The target was a peptidase from a viral metagenome, possibly a single domain of it.

Target sequence: MCLSLLRSLFCAKGGELPSPGNWIPWDNIIIQDGKLTVILPVGVKYWLCGVGESGSMDPVMDAGTMCLMFEVKDGTPVSADDLIVGDIAVYRKPTEVNNFLIRHRIIGKGEDELGRYFTFRGDNNNSPDKFRIRDDMVRWVVAAMFYGKEET

Starting nanobody, numbered sequentially along the chain: QVQLQESGGGLVQAGGSLRLSCAASGHTFLIDAMGWFRQAPGKEREFVGAIIVGDGYTSYADSVKDRFTISRDNAKNTVYLEMNNLKPEDTAVYYCAASQRFRENYGGENRFDYWGQGTQVTVSS

Predicted starting complex, target first:
């Protein structure tokens, strides 16, 4: 009886939700002489950008947060094949009047007659984004975050 | 602080072309998007187009799509609005704007933190 309950508890441990992917190797993060150096992958375009005030990614990402992002592009070390559920990524929705970018979390992957797709949700949103996002629509993945202090 | 300076406005005949420039200075590495708006006399200021600086993605108002192109010169912190096949209804003061925030869309004035003084574009028939 005790062993059976213990095995049930061990089996239930396998239900942990996925974490974001590992985008920066530990050896590429160096602190020396009061400087932080992050060695970025060769052949990968990157962008350090701010976070808006929408609240869709609260509480982890809010105004003042800065995101180091890697371009998601086929033929580079960072492609759609490397994305996993749990990654925070930026996608484009070309069917809207204002075709701008959305930064949310990947909550699922699927496949249909058009191929692979990703589904997204803002962490602070009640429902998934309504789009099936294709490989070429995913533009950036968040590799690191800094809780910055805005300059006055 | 970010300062924006437009240039390149002027008088042009219908069907002609103009290229507007917007030079950004100050704390420019925090600019995530730049946009162009225009205001004709007696009308509300309207969205023309925007570029997401880090990504390079551009979007345009339907009225100028296929005629106007936004580009950026990374070396000069300068954004351009190339206007082709100009029409009299394109006559307006054109404003450059910048945002220091990543946003879901940049189609409204409230999405931008900094504004230039404007440059006049006049298209004669």

All structures and binding effects described here were computed, not measured.

Trial 1 changed the nanobody's Y to F at position 57 and E to L at position 104, and predicted affinity decreased. Y57, in CDR2, had rested against the target's R92 and N99 and hydrogen-bonded to the N99 backbone, while E104, in CDR3, was peripheral. Both mutations removed polar groups, but the variant could not be placed reliably, and the starting design remained the running best.

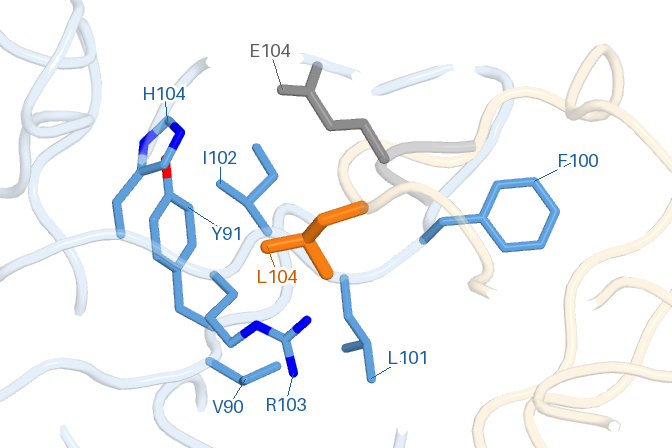
E to L at position 104, laid onto the earlier design's pose near target F100, L101 and I102, with the old side chain gray, the new one orange and target residues blue. Each close-up shows one of several predicted models, with close polar atoms joined by dashes; only those that persist from model to model count as bonds in the text.

Trial 2 combined G to I at position 54 with F to Y at position 102, and predicted binding was weaker. F102 had sat among the target's W47, C49, V90, L101 and R103, a largely nonpolar pocket that might accommodate a hydroxyl poorly. With no trustworthy pose, the added bulk at 54 could equally have been responsible.

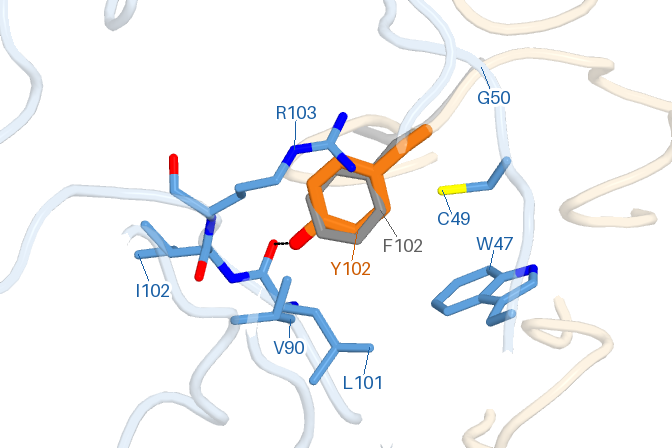
F to Y at position 102, with target W47, V90, L101 and R103.

In trial 3, S to V at position 59 with N to I at position 105 was predicted to be harmful. S59 had grazed the target's N98, and N105 had leaned on its F100. Both polar residues became branched and hydrophobic, but the pose was too uncertain to show why that hurt.

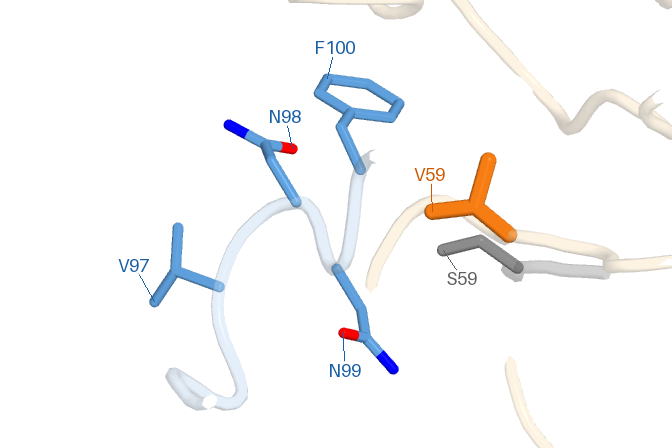
S to V at position 59, with target N98, N99 and F100.

Trial 4 made H to N at position 27 and D to L at position 55, lowering predicted affinity. H27 had hardly reached the target, whereas D55 had formed a salt bridge with its R139 and a hydrogen bond with its W140. Leucine can do neither, making it the likelier culprit, though no dependable pose emerged.

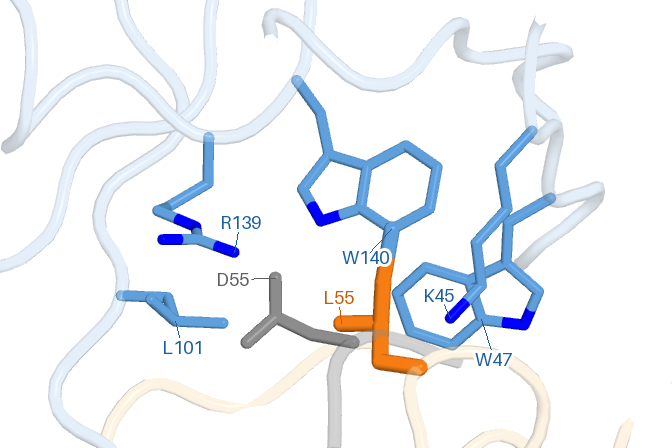
D to L at position 55, with target L101, R139 and W140.

Trial 5, L to Y at position 30 with N to W at position 105, left predicted binding about the same. Y30 reached the target's M66 more fully, and W105 lay against its F100 as asparagine had. The large rings seemed merely tolerated and were not kept.

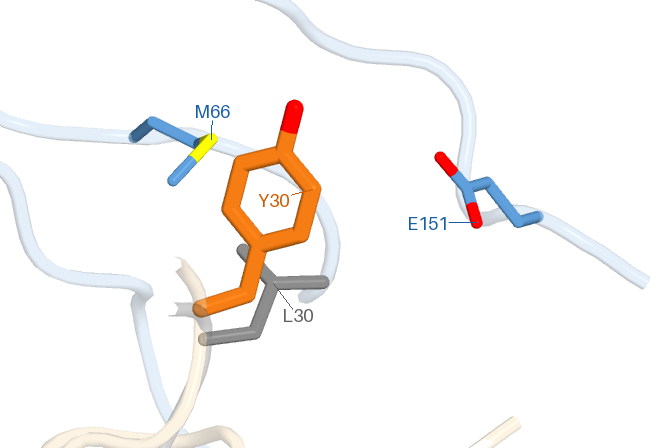
L to Y at position 30, with target M66 and E151.

Trial 6 changed only G to P at position 54, and predicted affinity increased. Glycine had only brushed the target, but proline lay against its W47, and the backbone hydrogen-bonded to its K45. The nanobody's R101 also gained a hydrogen bond to the backbone of target V51. Proline plausibly stiffened CDR2 while offering the indole a nonpolar surface. This became the running best.

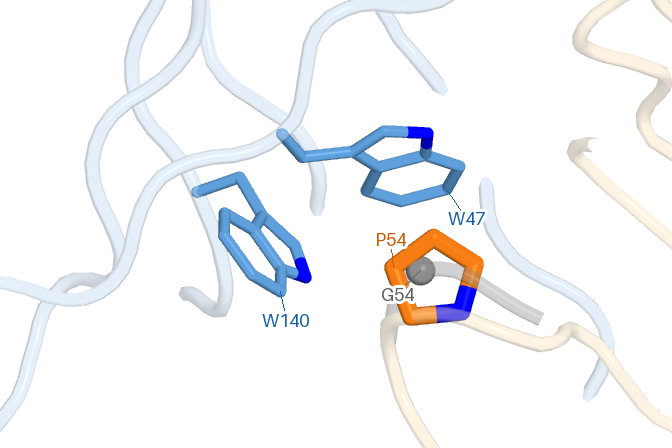
G to P at position 54, with target W47 and W140.

Trial 7 paired Y to R at position 57 with F to V at position 102, and predicted binding was much weaker. No convincing pose was found. Valine would probably underfill the pocket F102 had occupied, and arginine would bring positive charge near the target's R92.

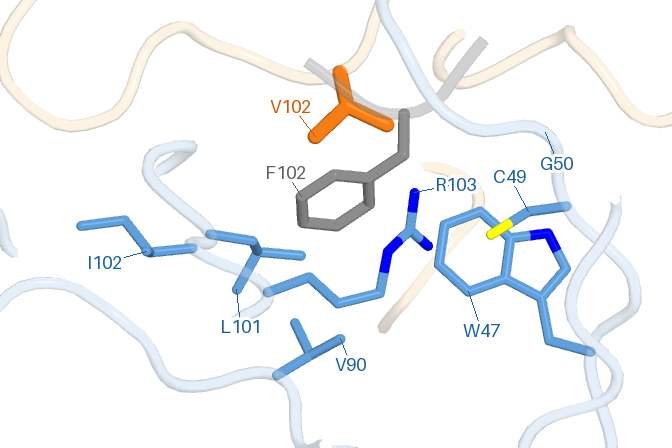
F to V at position 102, with target W47, V90, L101 and R103.

In trial 8, D to N at position 55 and R to K at position 101 sharply reduced predicted affinity. Asparagine gave up the charge that had paired with the target's R139. Lysine could still pair with the target's E150, but lacked arginine's broad hydrogen-bonding group. The pose was unreliable, and their effects could not be separated.

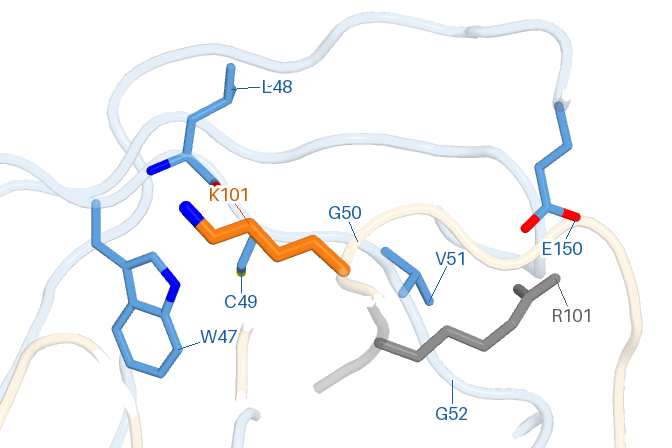
R to K at position 101, laid onto the earlier design's pose, with target V51, G52 and E150.

Trial 9 introduced L to S at position 30 and R to Y at position 103, and predicted binding was stronger. Position 30 traded the target's M66 for its W47. Y103 settled against the target's G52, where the lack of a side chain may have let the ring approach closely, whereas arginine had made little contact. The nanobody's D32 and I52 lost contacts with W47 while its V53 gained one, suggesting a broader adjustment. Both mutations entered the running best.

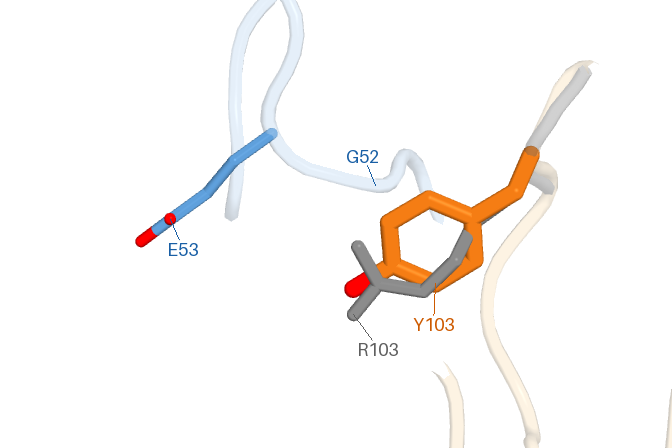
R to Y at position 103, with target G52 and E53.

Trial 10, Y to A at position 57 with N to R at position 105, was predicted to be helpful. Alanine kept contact with the target's N99 and L101 but gave up R92 and a hydrogen bond to R139. R105 stayed against the target's F100, although uncomfortably near its positive K93. The nanobody's D32 and I52 regained their W47 contacts, so removing the tyrosine may have let the loops reseat, though neither mutation was tested alone. Both were carried forward.

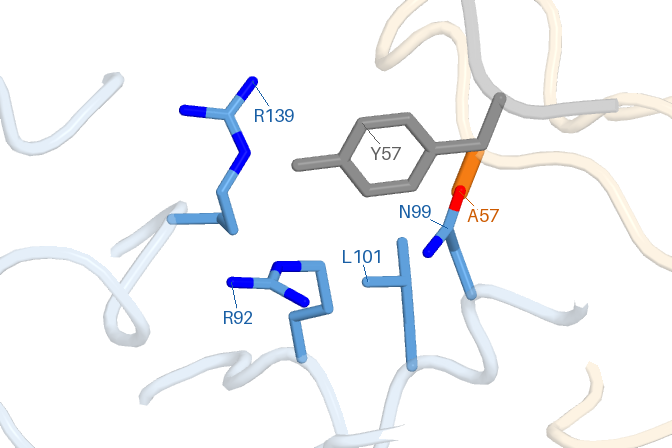
Y to A at position 57, with target R92, N99, L101 and R139.

Trial 11 changed I to F at position 52 and R to E at position 101, and predicted affinity fell steeply. The variant had no credible pose. Glutamate would face the target's E150 with like charge, and phenylalanine may have crowded the space isoleucine had filled beside the target's W47 and L101.

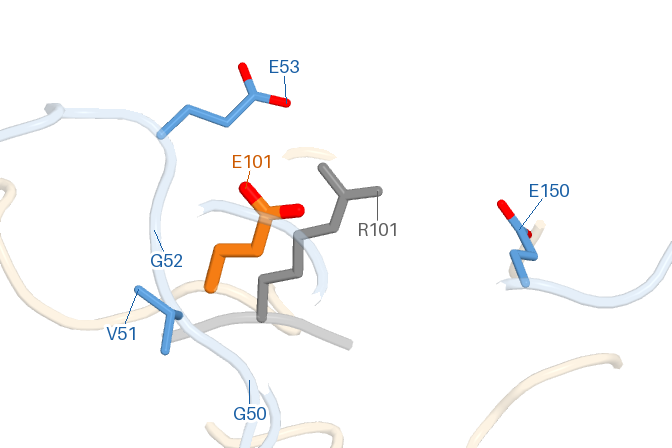
R to E at position 101, with target V51, G52 and E150.

With D to S at position 32 and E to G at position 104, trial 12 weakened predicted binding. In CDR1, serine retained the hydrogen bond to the target's W47 but, perhaps being too short, lost C49 and the bond to the G50 backbone. G104 exchanged contact with the target's I102 for a backbone hydrogen bond to its L101. The pair was not kept.

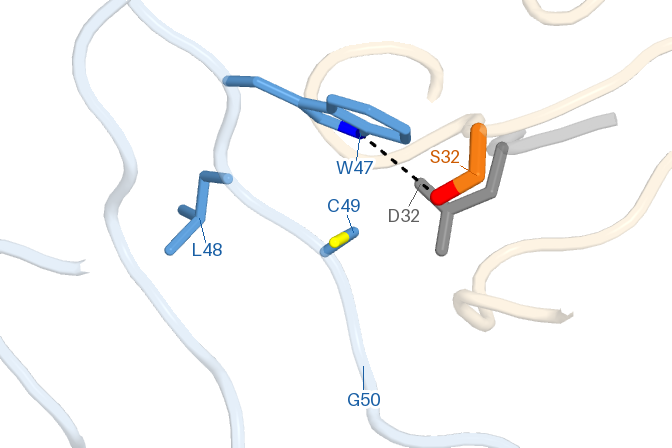
D to S at position 32, with target W47, C49 and G50.

Trial 13 combined P to I at position 54 with R to K at position 101 and was predicted to be very harmful. Isoleucine touched the target's W47, L101 and W140, but the backbone bond to its K45 disappeared, and the nanobody's D32 and I52 lost W47 contacts. Lysine preserved the salt bridge to target E150. Losing proline's constraint was one plausible cause, although lysine was not cleared.

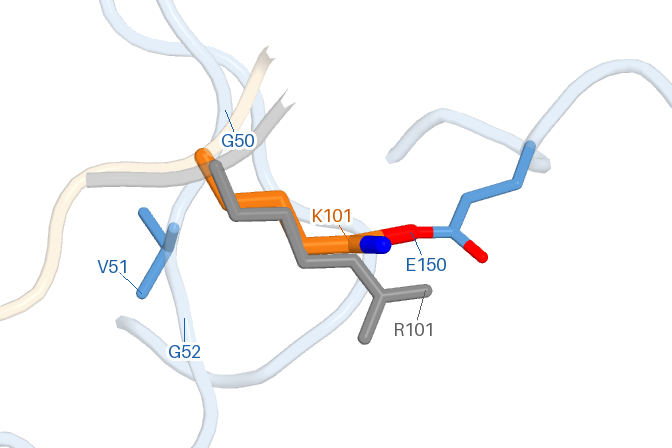
R to K at position 101, with target G50, V51, G52 and E150.

In trial 14, D to N at position 32 and S to P at position 59 caused a large decrease in predicted affinity. N32 still hydrogen-bonded to the target's W47 but no longer to its G50. P59 withdrew from the target's N98 and F100, and the neighboring T58 lost its backbone bond to target N99. Proline here probably distorted a stretch that bound through its main chain.

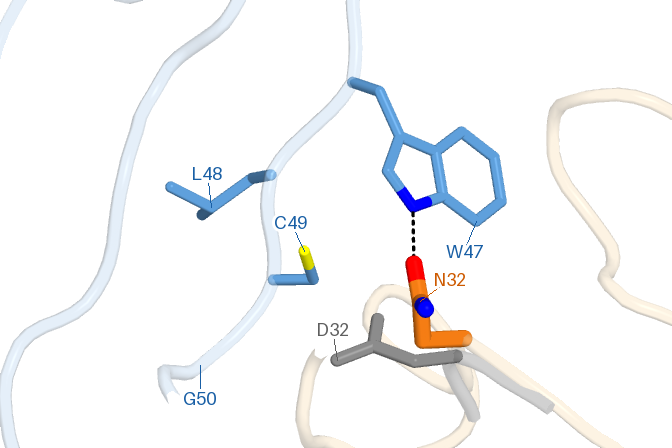
D to N at position 32, with target W47, C49 and G50.

Trial 15 made F to P at position 102 and E to L at position 104, and predicted binding was far weaker. F102 had formed backbone hydrogen bonds with the target's G50 and G52, and E104 had lain against its I102. Proline removed both the aromatic ring and the backbone NH, a likely explanation, though the pose was uncertain.

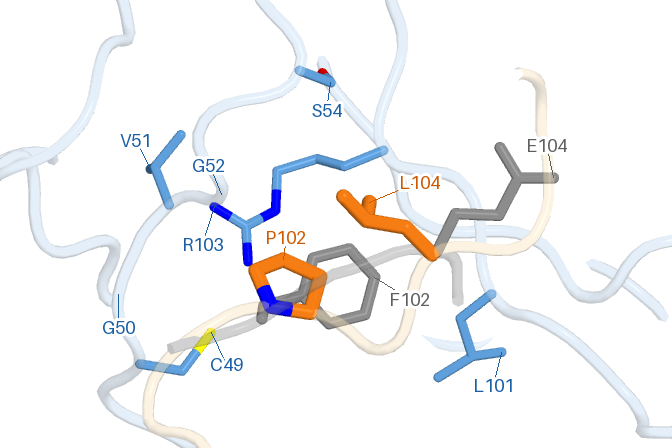
F to P at position 102 and E to L at position 104, with target G50, G52, L101 and R103.

Trial 16 changed I to V at position 52 and Q to S at position 100, and predicted affinity rose. Valine kept the contacts with the target's W47 and L101, and serine, like glutamine, only skimmed its G50. The nanobody's F102 recovered contact with target V90, lost in trial 10. The smaller side chains may have allowed a closer fit, but the contacts explained little more. This became the running best.

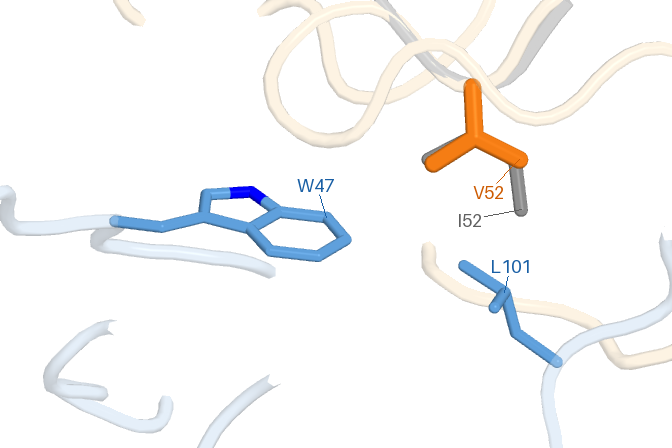
I to V at position 52, with target W47 and L101.

Trial 17 paired T to S at position 58 with F to Y at position 102, and predicted binding was much weaker. S58 kept its backbone bond to the target's N99. Y102 gained the target's C49 and a hydrogen bond to its L101 backbone, but lost V90. As in trial 2, the hydroxyl may have suited the pocket poorly, although the serine could have contributed.

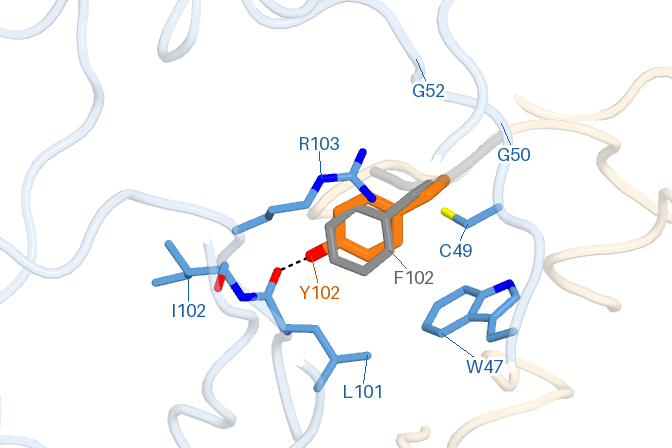
F to Y at position 102, with target W47, C49, L101 and R103.

The best design overall came from trial 16, with a confidently modelled interface and far stronger predicted binding than the start.

Final sequence: QVQLQESGGGLVQAGGSLRLSCAASGHTFSIDAMGWFRQAPGKEREFVGAIVVPDGATSYADSVKDRFTISRDNAKNTVYLEMNNLKPEDTAVYYCAASSRFYERYGGENRFDYWGQGTQVTVSS

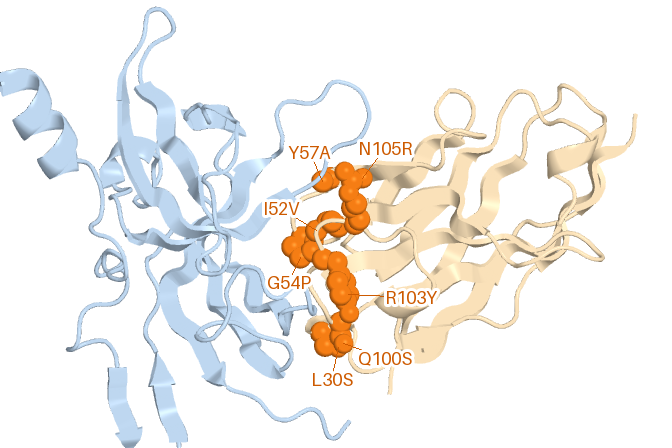
The final complex, with the target pale blue, the nanobody pale orange and side chains that differ from the start as orange spheres.

The predictions favored a binder that covered the target's W47 and L101 with snug nonpolar groups and hydrogen-bonded to its exposed backbone. The nanobody's F102 was central, reaching toward target V90 and pairing with the main chain at G50 and G52. Around it, the models favored proline at 54, compact valine and alanine at 52 and 57, and tyrosine at 103, though only the proline was tested alone.

The favored polar anchors were the nanobody's D32 for target W47 and G50, D55 for target R92, R139 and W140, and R101 for target E150. The nanobody's E104 paired with target K93, and its positions 58 to 60 followed the target's N98 to F100 loop. The predictions argued against replacing F102, altering those anchors even conservatively, or placing proline at 59, with the caution that each of these changes came with a second mutation.